Researcher: The target is a bacterial Cupin 2 conserved barrel domain protein: MFVDNLKFIEKTPMDVPGAVNVTKQVPIGSAEGWEDHVMRVFTITDMGNTPKHNHDWPHINYIIKGKGILHMDGKDNPVEEGSVAFVPSGVEHQFKSSVKGDFTFICIVPNKGEY

The starting design is a 76-residue minibinder: DIIEKIIHYIRQIATYRVNLLKTLAKKKYLIETGEIKSPKGREEFDILTRIAIYITQRISNLSKLVIRLQIELANQ

In silico complex, binder last:
């Protein structure tokens, strides 16, 4: 079992091509006993973005803070605190921040999506 | 595949070990510069301590998962 605060969870820069001002935290996954899924938290700052990509697993998103755009299947979808999203397997997508401060969201994936 | 899972967790453990060393180096820097003597420096040091505990616990838990998978693989 596990309870903690995001401020005590390691932040790692997303150091991949196409990522701009993105950090990742992995508070819950196999190490906490959730064997088939991983909860990740991404923070995008300074109008940054994730890479535009697709993958062979789906993910669920919940926006914790800030405002941005979820570009998904060729369409820009404005998102803000409280927004929920489901990105199906194989669908091209990208999160883009619309704010200078923090744009933070939860990303839940199957374990194969945490690499 | 059990082998793929083992490799996946070993890679994660390696990354966490590097990040643990970085976290500990930041704590050492706060001591060496005297910043730990200020309220803000002490708060940062205490946060880094909690982060190091988190990383250490995650490494321990993932290591146990690897051992369990290695035993499972040996029993196939």
């Amino acid at each position: 079992m596990f309870v903690d605060n995001l401020k005590f969870i390691e932040k790692t820069p997303m150091d991949v091509p196409g990522a701009v001002n993105v950090t990742k935290q992995v508070p819950i996954g196999s190490a906490e006993g959730w064997e088939d899924h991983v909860m990740r938290v991404f923070t995008i700052t300074d109008m940054g973005n994730t890479p535009k990509h697709n993958h062979d697993w789906p993910h669920i998103n919940y926006i914790i803070k800030g405002k941005g755009i979820l570009h998904m299947d060729g369409k820009d979808n404005p998102v803000e605190e409280g927004s929920v999203a489901f990105v199906p397997s194989g669908v091209e997508h990208q999160f883009k921040s619309s704010v200078k401060g923090d744009f933070t969201f939860i990303c839940i994936v199957p374990n194969k999506g945490e690499y | 595949d059990i082998i793929e899972k083992i490799i996946h967790y070993i890679r994660q453990i390696a990354t966490y070990r590097v990040n643990l060393l970085k976290t500990l180096a930041k704590k050492k820097y706060l001591i060496e510069t005297g910043e730990i003597k200020s309220p803000k420096g002490r708060e940062e040091f205490d946060i880094l301590t909690r982060i190091a505990i988190y990383i250490t616990q995650r490494i321990s838990n993932l290591s146990k998962l690897v051992i369990r998978l290695q035993i499972e693989l040996a029993n196939q």

How does it sit on the target?

Modeller: Every structure and outcome here is computed, with no experiment behind it. The binder uses two helices against a surface made mostly of loops. On helix 2, Ile47, Arg50 and Ile51 gather around target Phe8, while Tyr54 and Arg58 hydrogen bond to the backbone of target Val26. Binder Asn61, Leu62 and Leu65 cover target Ser30 and Ala31. Binder Arg50, Arg58 and Arg68 form salt bridges with target Asp4, Glu32 and Glu35, respectively. From helix 1, Tyr9 hydrogen bonds to target Ser30, and Asn19 to target Glu10.

Researcher: Does mutating histidine 8 to phenylalanine, isoleucine 55 to arginine and asparagine 61 to aspartate give the target a stronger partner?

Modeller: No, a far weaker one is predicted, with no reliable pose. Binder His8 only grazes the target, Ile55 rests on target Glu10, and Asn61 hydrogen bonds to the backbone of target Ala31. Aspartate's side chain cannot donate a hydrogen bond, which may matter, but the mutations aren't separated. The start remains the parent sequence.

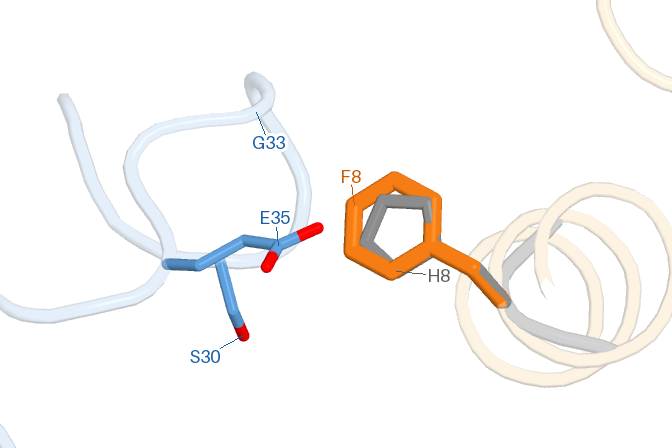
Histidine 8 to phenylalanine near target Ser30, Gly33 and Glu35, with the old binder overlaid on the new pose, the old side chain gray, the new orange and target residues blue. Each close-up shows one of several predicted models, with close polar atoms joined by dashes; some don't hold up in repeat predictions, and the text doesn't count them.

Researcher: Should the combination of arginine 50 to phenylalanine, isoleucine 51 to methionine and arginine 68 to lysine be avoided?

Modeller: Yes, predicted binding drops, and the placement becomes uncertain. Phenylalanine cannot keep the salt bridge to target Asp4. Packing on target Phe8 and the pairing with target Glu35 might also suffer.

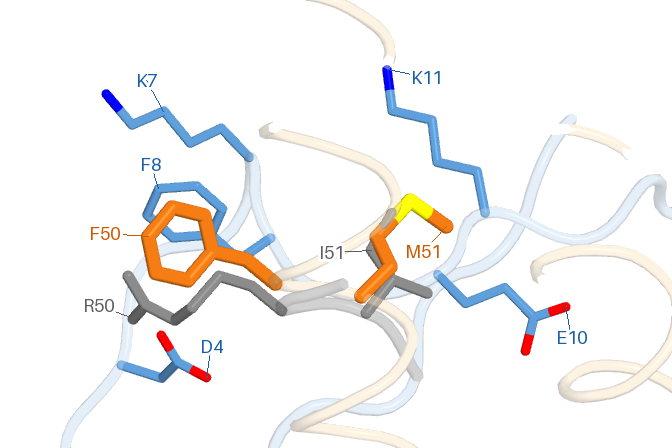
Isoleucine 51 to methionine and arginine 50 to phenylalanine beside target Asp4, Phe8 and Glu10.

Researcher: Where does a variant with histidine 8 to methionine, isoleucine 55 to leucine and arginine 58 to glutamate stand?

Modeller: Far behind the parent sequence in predicted binding, without a dependable pose. Binder Arg58 pairs with target Glu32, so glutamate plausibly turns attraction into repulsion, though this round doesn't isolate it.

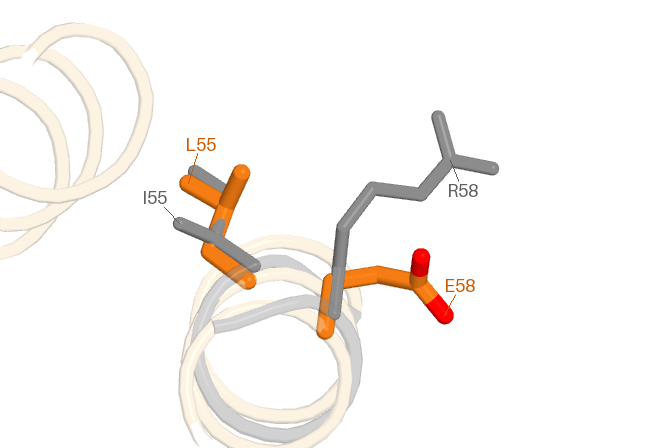
Arginine 58 to glutamate and isoleucine 55 to leucine, with the old binder overlaid on the new pose.

Researcher: Does isoleucine 55 to alanine make a stronger partner?

Modeller: No, an equivalent one is predicted. Alanine gives up the packing on target Glu10, and binder Tyr54 loses its backbone hydrogen bond, while Leu62 gains contact with target Ser30. Bulk at 55 seems dispensable, but the parent sequence keeps isoleucine.

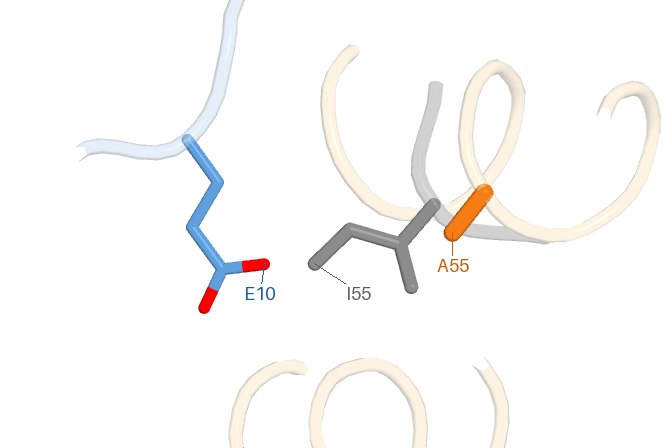
Isoleucine 55 to alanine beside target Glu10.

Researcher: Should leucine 62 to valine be avoided?

Modeller: Yes, modelled binding drops. Leucine lies against target Ala31, whereas the variant has no trustworthy placement. Valine is shorter and branches near the backbone, so it may both reach less well and suit the helix less.

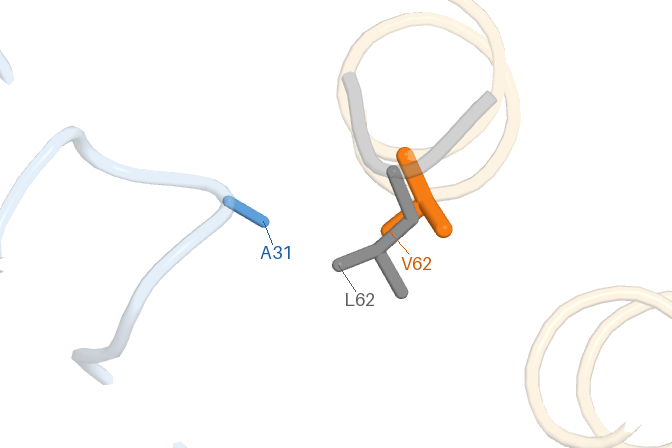
Leucine 62 to valine beside target Ala31.

Researcher: Where does tyrosine 54 to arginine stand against the parent sequence?

Modeller: Ahead in predicted binding, so it is carried forward. Arginine gives up the hydrogen bond to target Val26, keeps the packing on target Ile9 and adds target Phe2. Its long aliphatic stem probably suits these hydrophobic residues, and its charge may suit the acidic surroundings.

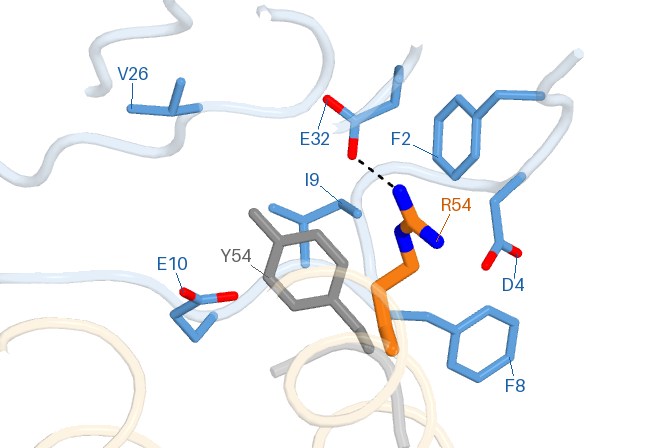
Tyrosine 54 to arginine among target Phe2, Asp4, Ile9 and Val26.

Researcher: Does isoleucine 51 to histidine give the target a stronger partner?

Modeller: No, a comparable one in the predictions, so isoleucine stays. Both side chains touch target Phe8 and Glu10. Binder His8 trades target Tyr115 for hydrogen bonds and packing with Asn111, while binder Ile47 loses target Phe8. The gains and losses may cancel.

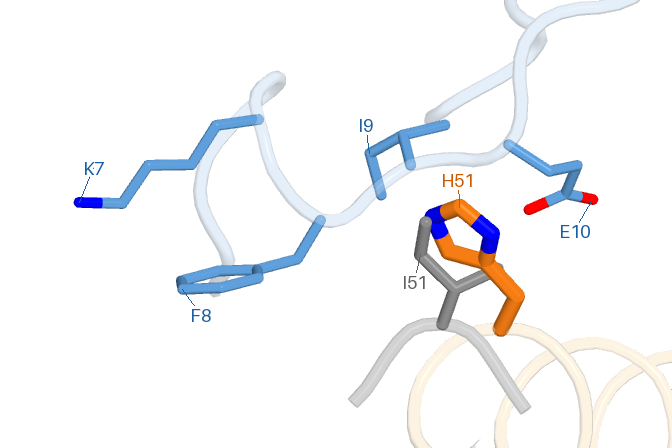
Isoleucine 51 to histidine beside target Phe8 and Glu10.

Researcher: Is tyrosine 16 to tryptophan one to avoid?

Modeller: Yes, computed binding falls. Tyrosine only brushes target Glu10, and tryptophan settles against target Val26. That looks like a gain, so the contacts don't explain the result.

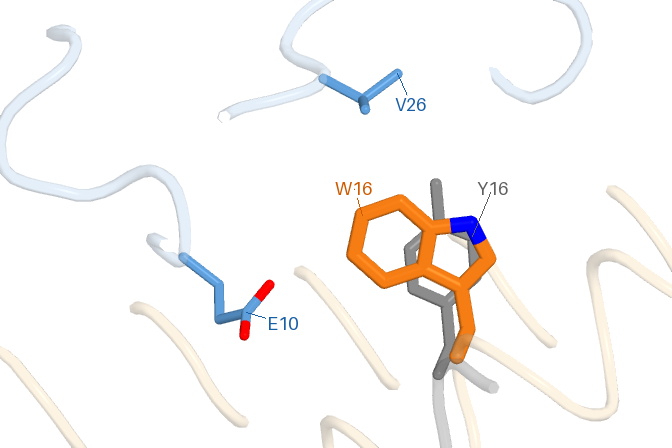
Tyrosine 16 to tryptophan near target Glu10 and Val26.

Researcher: How does arginine 54 to lysine compare with the parent sequence?

Modeller: Level in predicted binding, and arginine stays. Lysine keeps the packing on target Phe2 and Ile9 and forms a salt bridge with target Glu32, while binder His8 loses target Tyr115. Either long, positive side chain seems to serve.

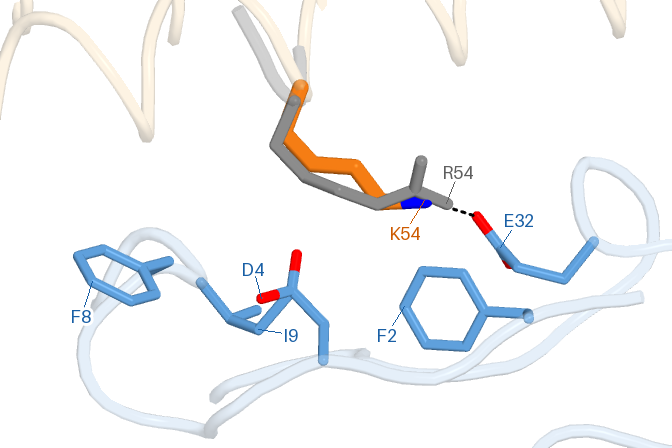
Arginine 54 to lysine among target Phe2, Ile9 and Glu32.

Researcher: Does arginine 58 to lysine make a stronger partner?

Modeller: Yes, a stronger one is predicted, and it becomes the parent sequence. Lysine keeps the contacts with target Val26, Ala31 and Glu32 and adds a hydrogen bond to the backbone of target Pro27. Binder Arg54 also gains packing on target Asp4. Lysine's compact charged tip may fit among the backbone carbonyls better than arginine's broad, flat one.

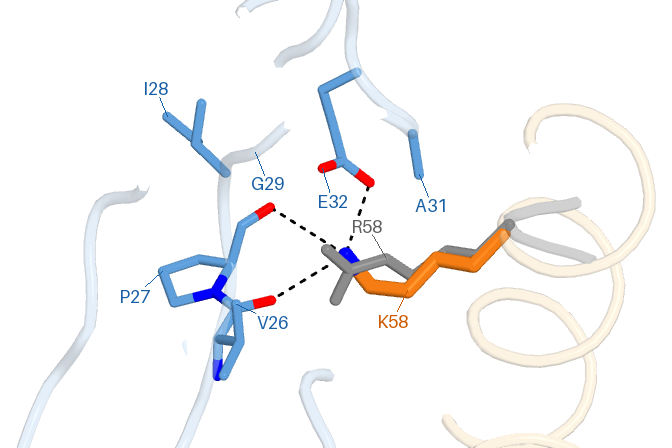
Arginine 58 to lysine among target Val26, Pro27, Ala31 and Glu32.

Researcher: Should asparagine 19 to lysine be avoided?

Modeller: Not necessarily; it is predicted to be neutral, and asparagine stays. The hydrogen bond to target Glu10 becomes a salt bridge, and lysine also hydrogen bonds to target Thr12. The cost of ordering and desolvating a flexible side chain may offset those contacts.

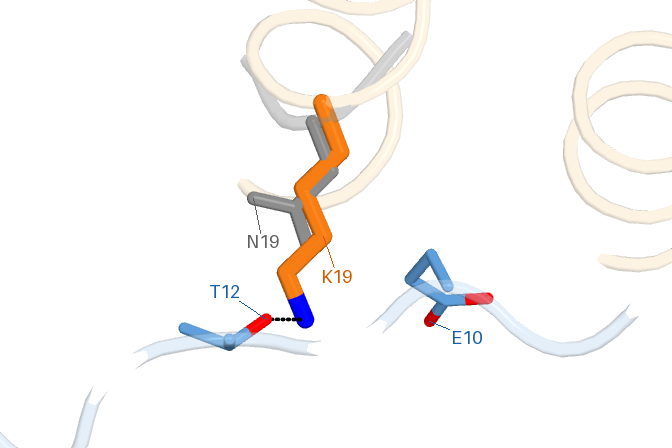
Asparagine 19 to lysine beside target Glu10 and Thr12.

Researcher: Where do arginine 54 to valine, lysine 58 to leucine and leucine 65 to histidine together leave the design?

Modeller: Far behind in modelled binding, with no settled pose. In the parent sequence, Arg54 and Lys58 form salt bridges with target Asp4 and Glu32, and Leu65 rests on target Ser30. Removing both charges while altering that packing is probably too much.

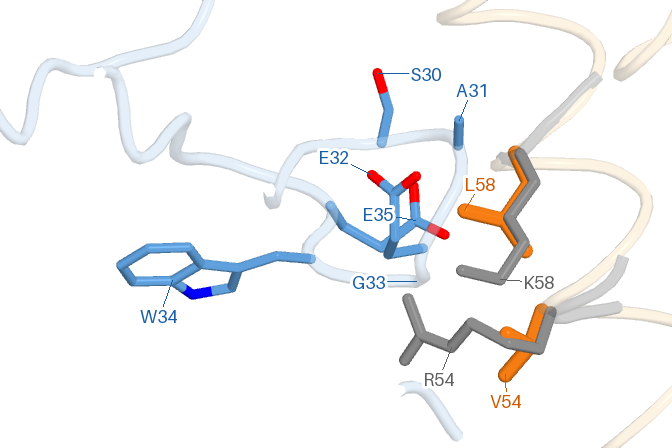
Lysine 58 to leucine and arginine 54 to valine near target Ser30, Ala31 and Glu32, with the old binder overlaid on the new pose.

Researcher: Do isoleucine 47 to leucine, arginine 54 to asparagine and lysine 58 to histidine make a stronger partner?

Modeller: No, a much weaker one is expected, and its placement is unreliable. Asparagine and histidine probably lack the reach and charge to pair with target Asp4 and Glu32, and leucine may sit differently on target Phe8. Like the previous round, this one removes binder Lys58 without isolating it.

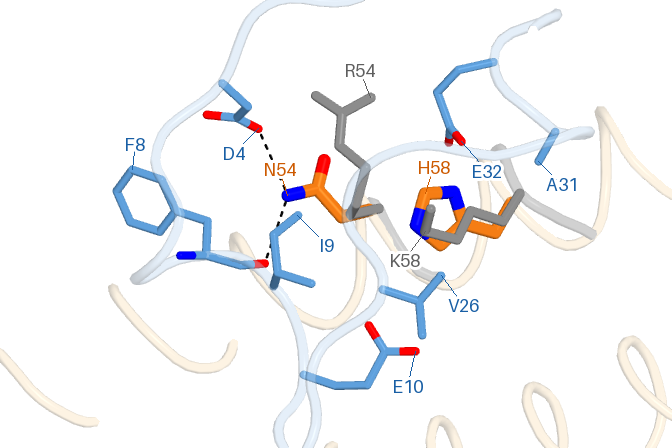
Arginine 54 to asparagine and lysine 58 to histidine near target Asp4, Ile9, Val26 and Glu32.

Researcher: Should the combination of histidine 8 to methionine, glutamine 12 to tryptophan and arginine 54 to isoleucine be avoided?

Modeller: No, it boosts predicted binding, and all three join the parent sequence. Where binder Gln12 has no lasting contact, tryptophan lies against target Val38, Asn111 and Glu114 and hydrogen bonds to the Glu114 backbone. Binder position 8 switches from target Tyr115 to Asn111. Binder Ile54 loses the salt bridge but still touches target Phe2, Asp4 and Ile9, and adds Phe8. Broader packing on both helices plausibly helps, though no single mutation can take the credit.

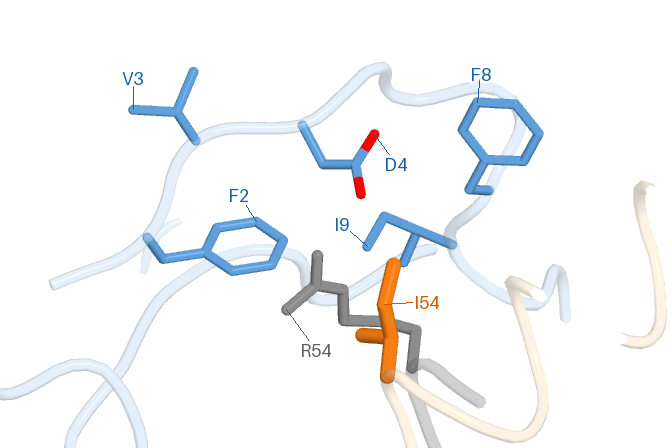
Arginine 54 to isoleucine among target Phe2, Asp4, Phe8 and Ile9.

Researcher: Where does methionine 8 to valine stand?

Modeller: Far behind the parent sequence in computed binding. Methionine reaches target Asn111, while the valine variant finds no convincing pose. A short, branched side chain may fail to span the gap or may unsettle helix 1.

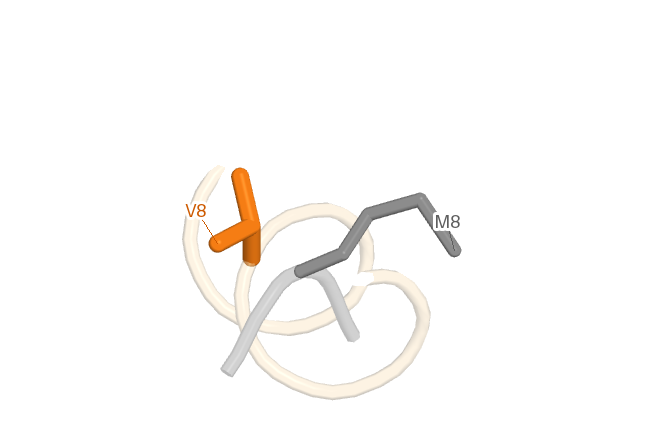
Methionine 8 to valine, with the old binder overlaid on the new pose.

Researcher: Does leucine 65 to lysine give the target a stronger partner?

Modeller: No, a far weaker one is predicted. Leucine's packing on target Ser30 disappears and the binder shifts. Its Tyr9 loses the hydrogen bond to target Ser30, and its Trp12 leaves target Val38 and Asn111. New contacts from binder Tyr16 to target Ala31 and Glu32 apparently don't compensate. Leucine seems to help hold both helices in position.

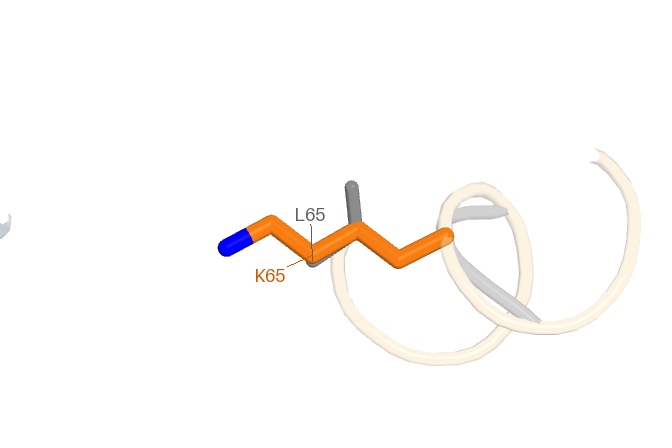
Leucine 65 to lysine, with the old binder overlaid on the new pose.

Researcher: Should lysine 5 to histidine be avoided?

Modeller: Yes, predicted binding drops sharply, and the pose is uncertain. Binder Lys5 forms salt bridges with target Glu35 and Asp36. Histidine, shorter and mostly uncharged at neutral pH, probably cannot hold that acidic pair.

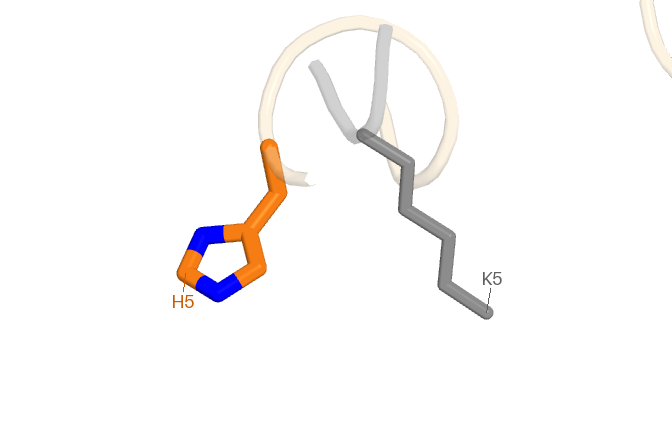
Lysine 5 to histidine, with the old binder overlaid on the new pose.

Researcher: How does a variant with arginine 50 to isoleucine, isoleucine 54 to methionine and leucine 62 to methionine compare?

Modeller: It is far behind the parent sequence in predicted binding, with no reliable placement. Isoleucine cannot keep the salt bridge to target Asp4, and the methionines may disturb packing around target Phe8 and Ala31. Their separate effects are unknown.

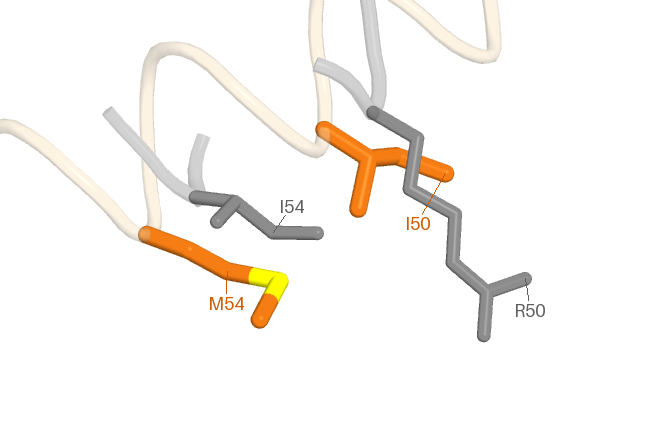
Isoleucine 54 to methionine and arginine 50 to isoleucine, with the old binder overlaid on the new pose.

Researcher: Which design is best overall?

Modeller: The predictions favor this one: DIIEKIIMYIRWIATYRVNLLKTLAKKKYLIETGEIKSPKGREEFDILTRIAIIITQKISNLSKLVIRLQIELANQ

Relative to the start, it carries histidine 8 to methionine, glutamine 12 to tryptophan, tyrosine 54 to isoleucine and arginine 58 to lysine. Its predicted binding is far better, and its interface is modelled with confidence.

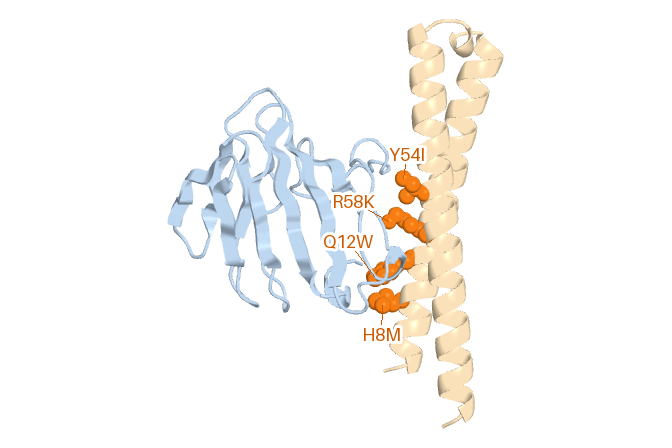
The whole final complex, with the target pale blue, the binder pale orange and side chains that differ from the start as orange spheres.

Researcher: What does this target want from a binder?

Modeller: The predictions favor well-placed positive charges: binder Lys5 against target Glu35 and Asp36, and binder Lys58 against target Glu32 and the backbone of Val26 and Pro27. Binder Arg50, facing target Asp4, probably belongs with them, though it only changes alongside other mutations.

They also favor nonpolar packing, with binder Leu62 and Leu65 over target Ser30 and Ala31, and binder Met8 and Trp12 around target Asn111. Binder position 54 seems to want a side chain that reaches target Phe2 as well as Ile9, as arginine, lysine and isoleucine do. Binder positions 19, 51 and 55 tolerate lysine, histidine and alanine, respectively.

In the binder, the predictions argue against valine at 8 or 62, histidine at 5, tryptophan at 16, lysine at 65, and combinations that remove the positive charge at 50 or 58.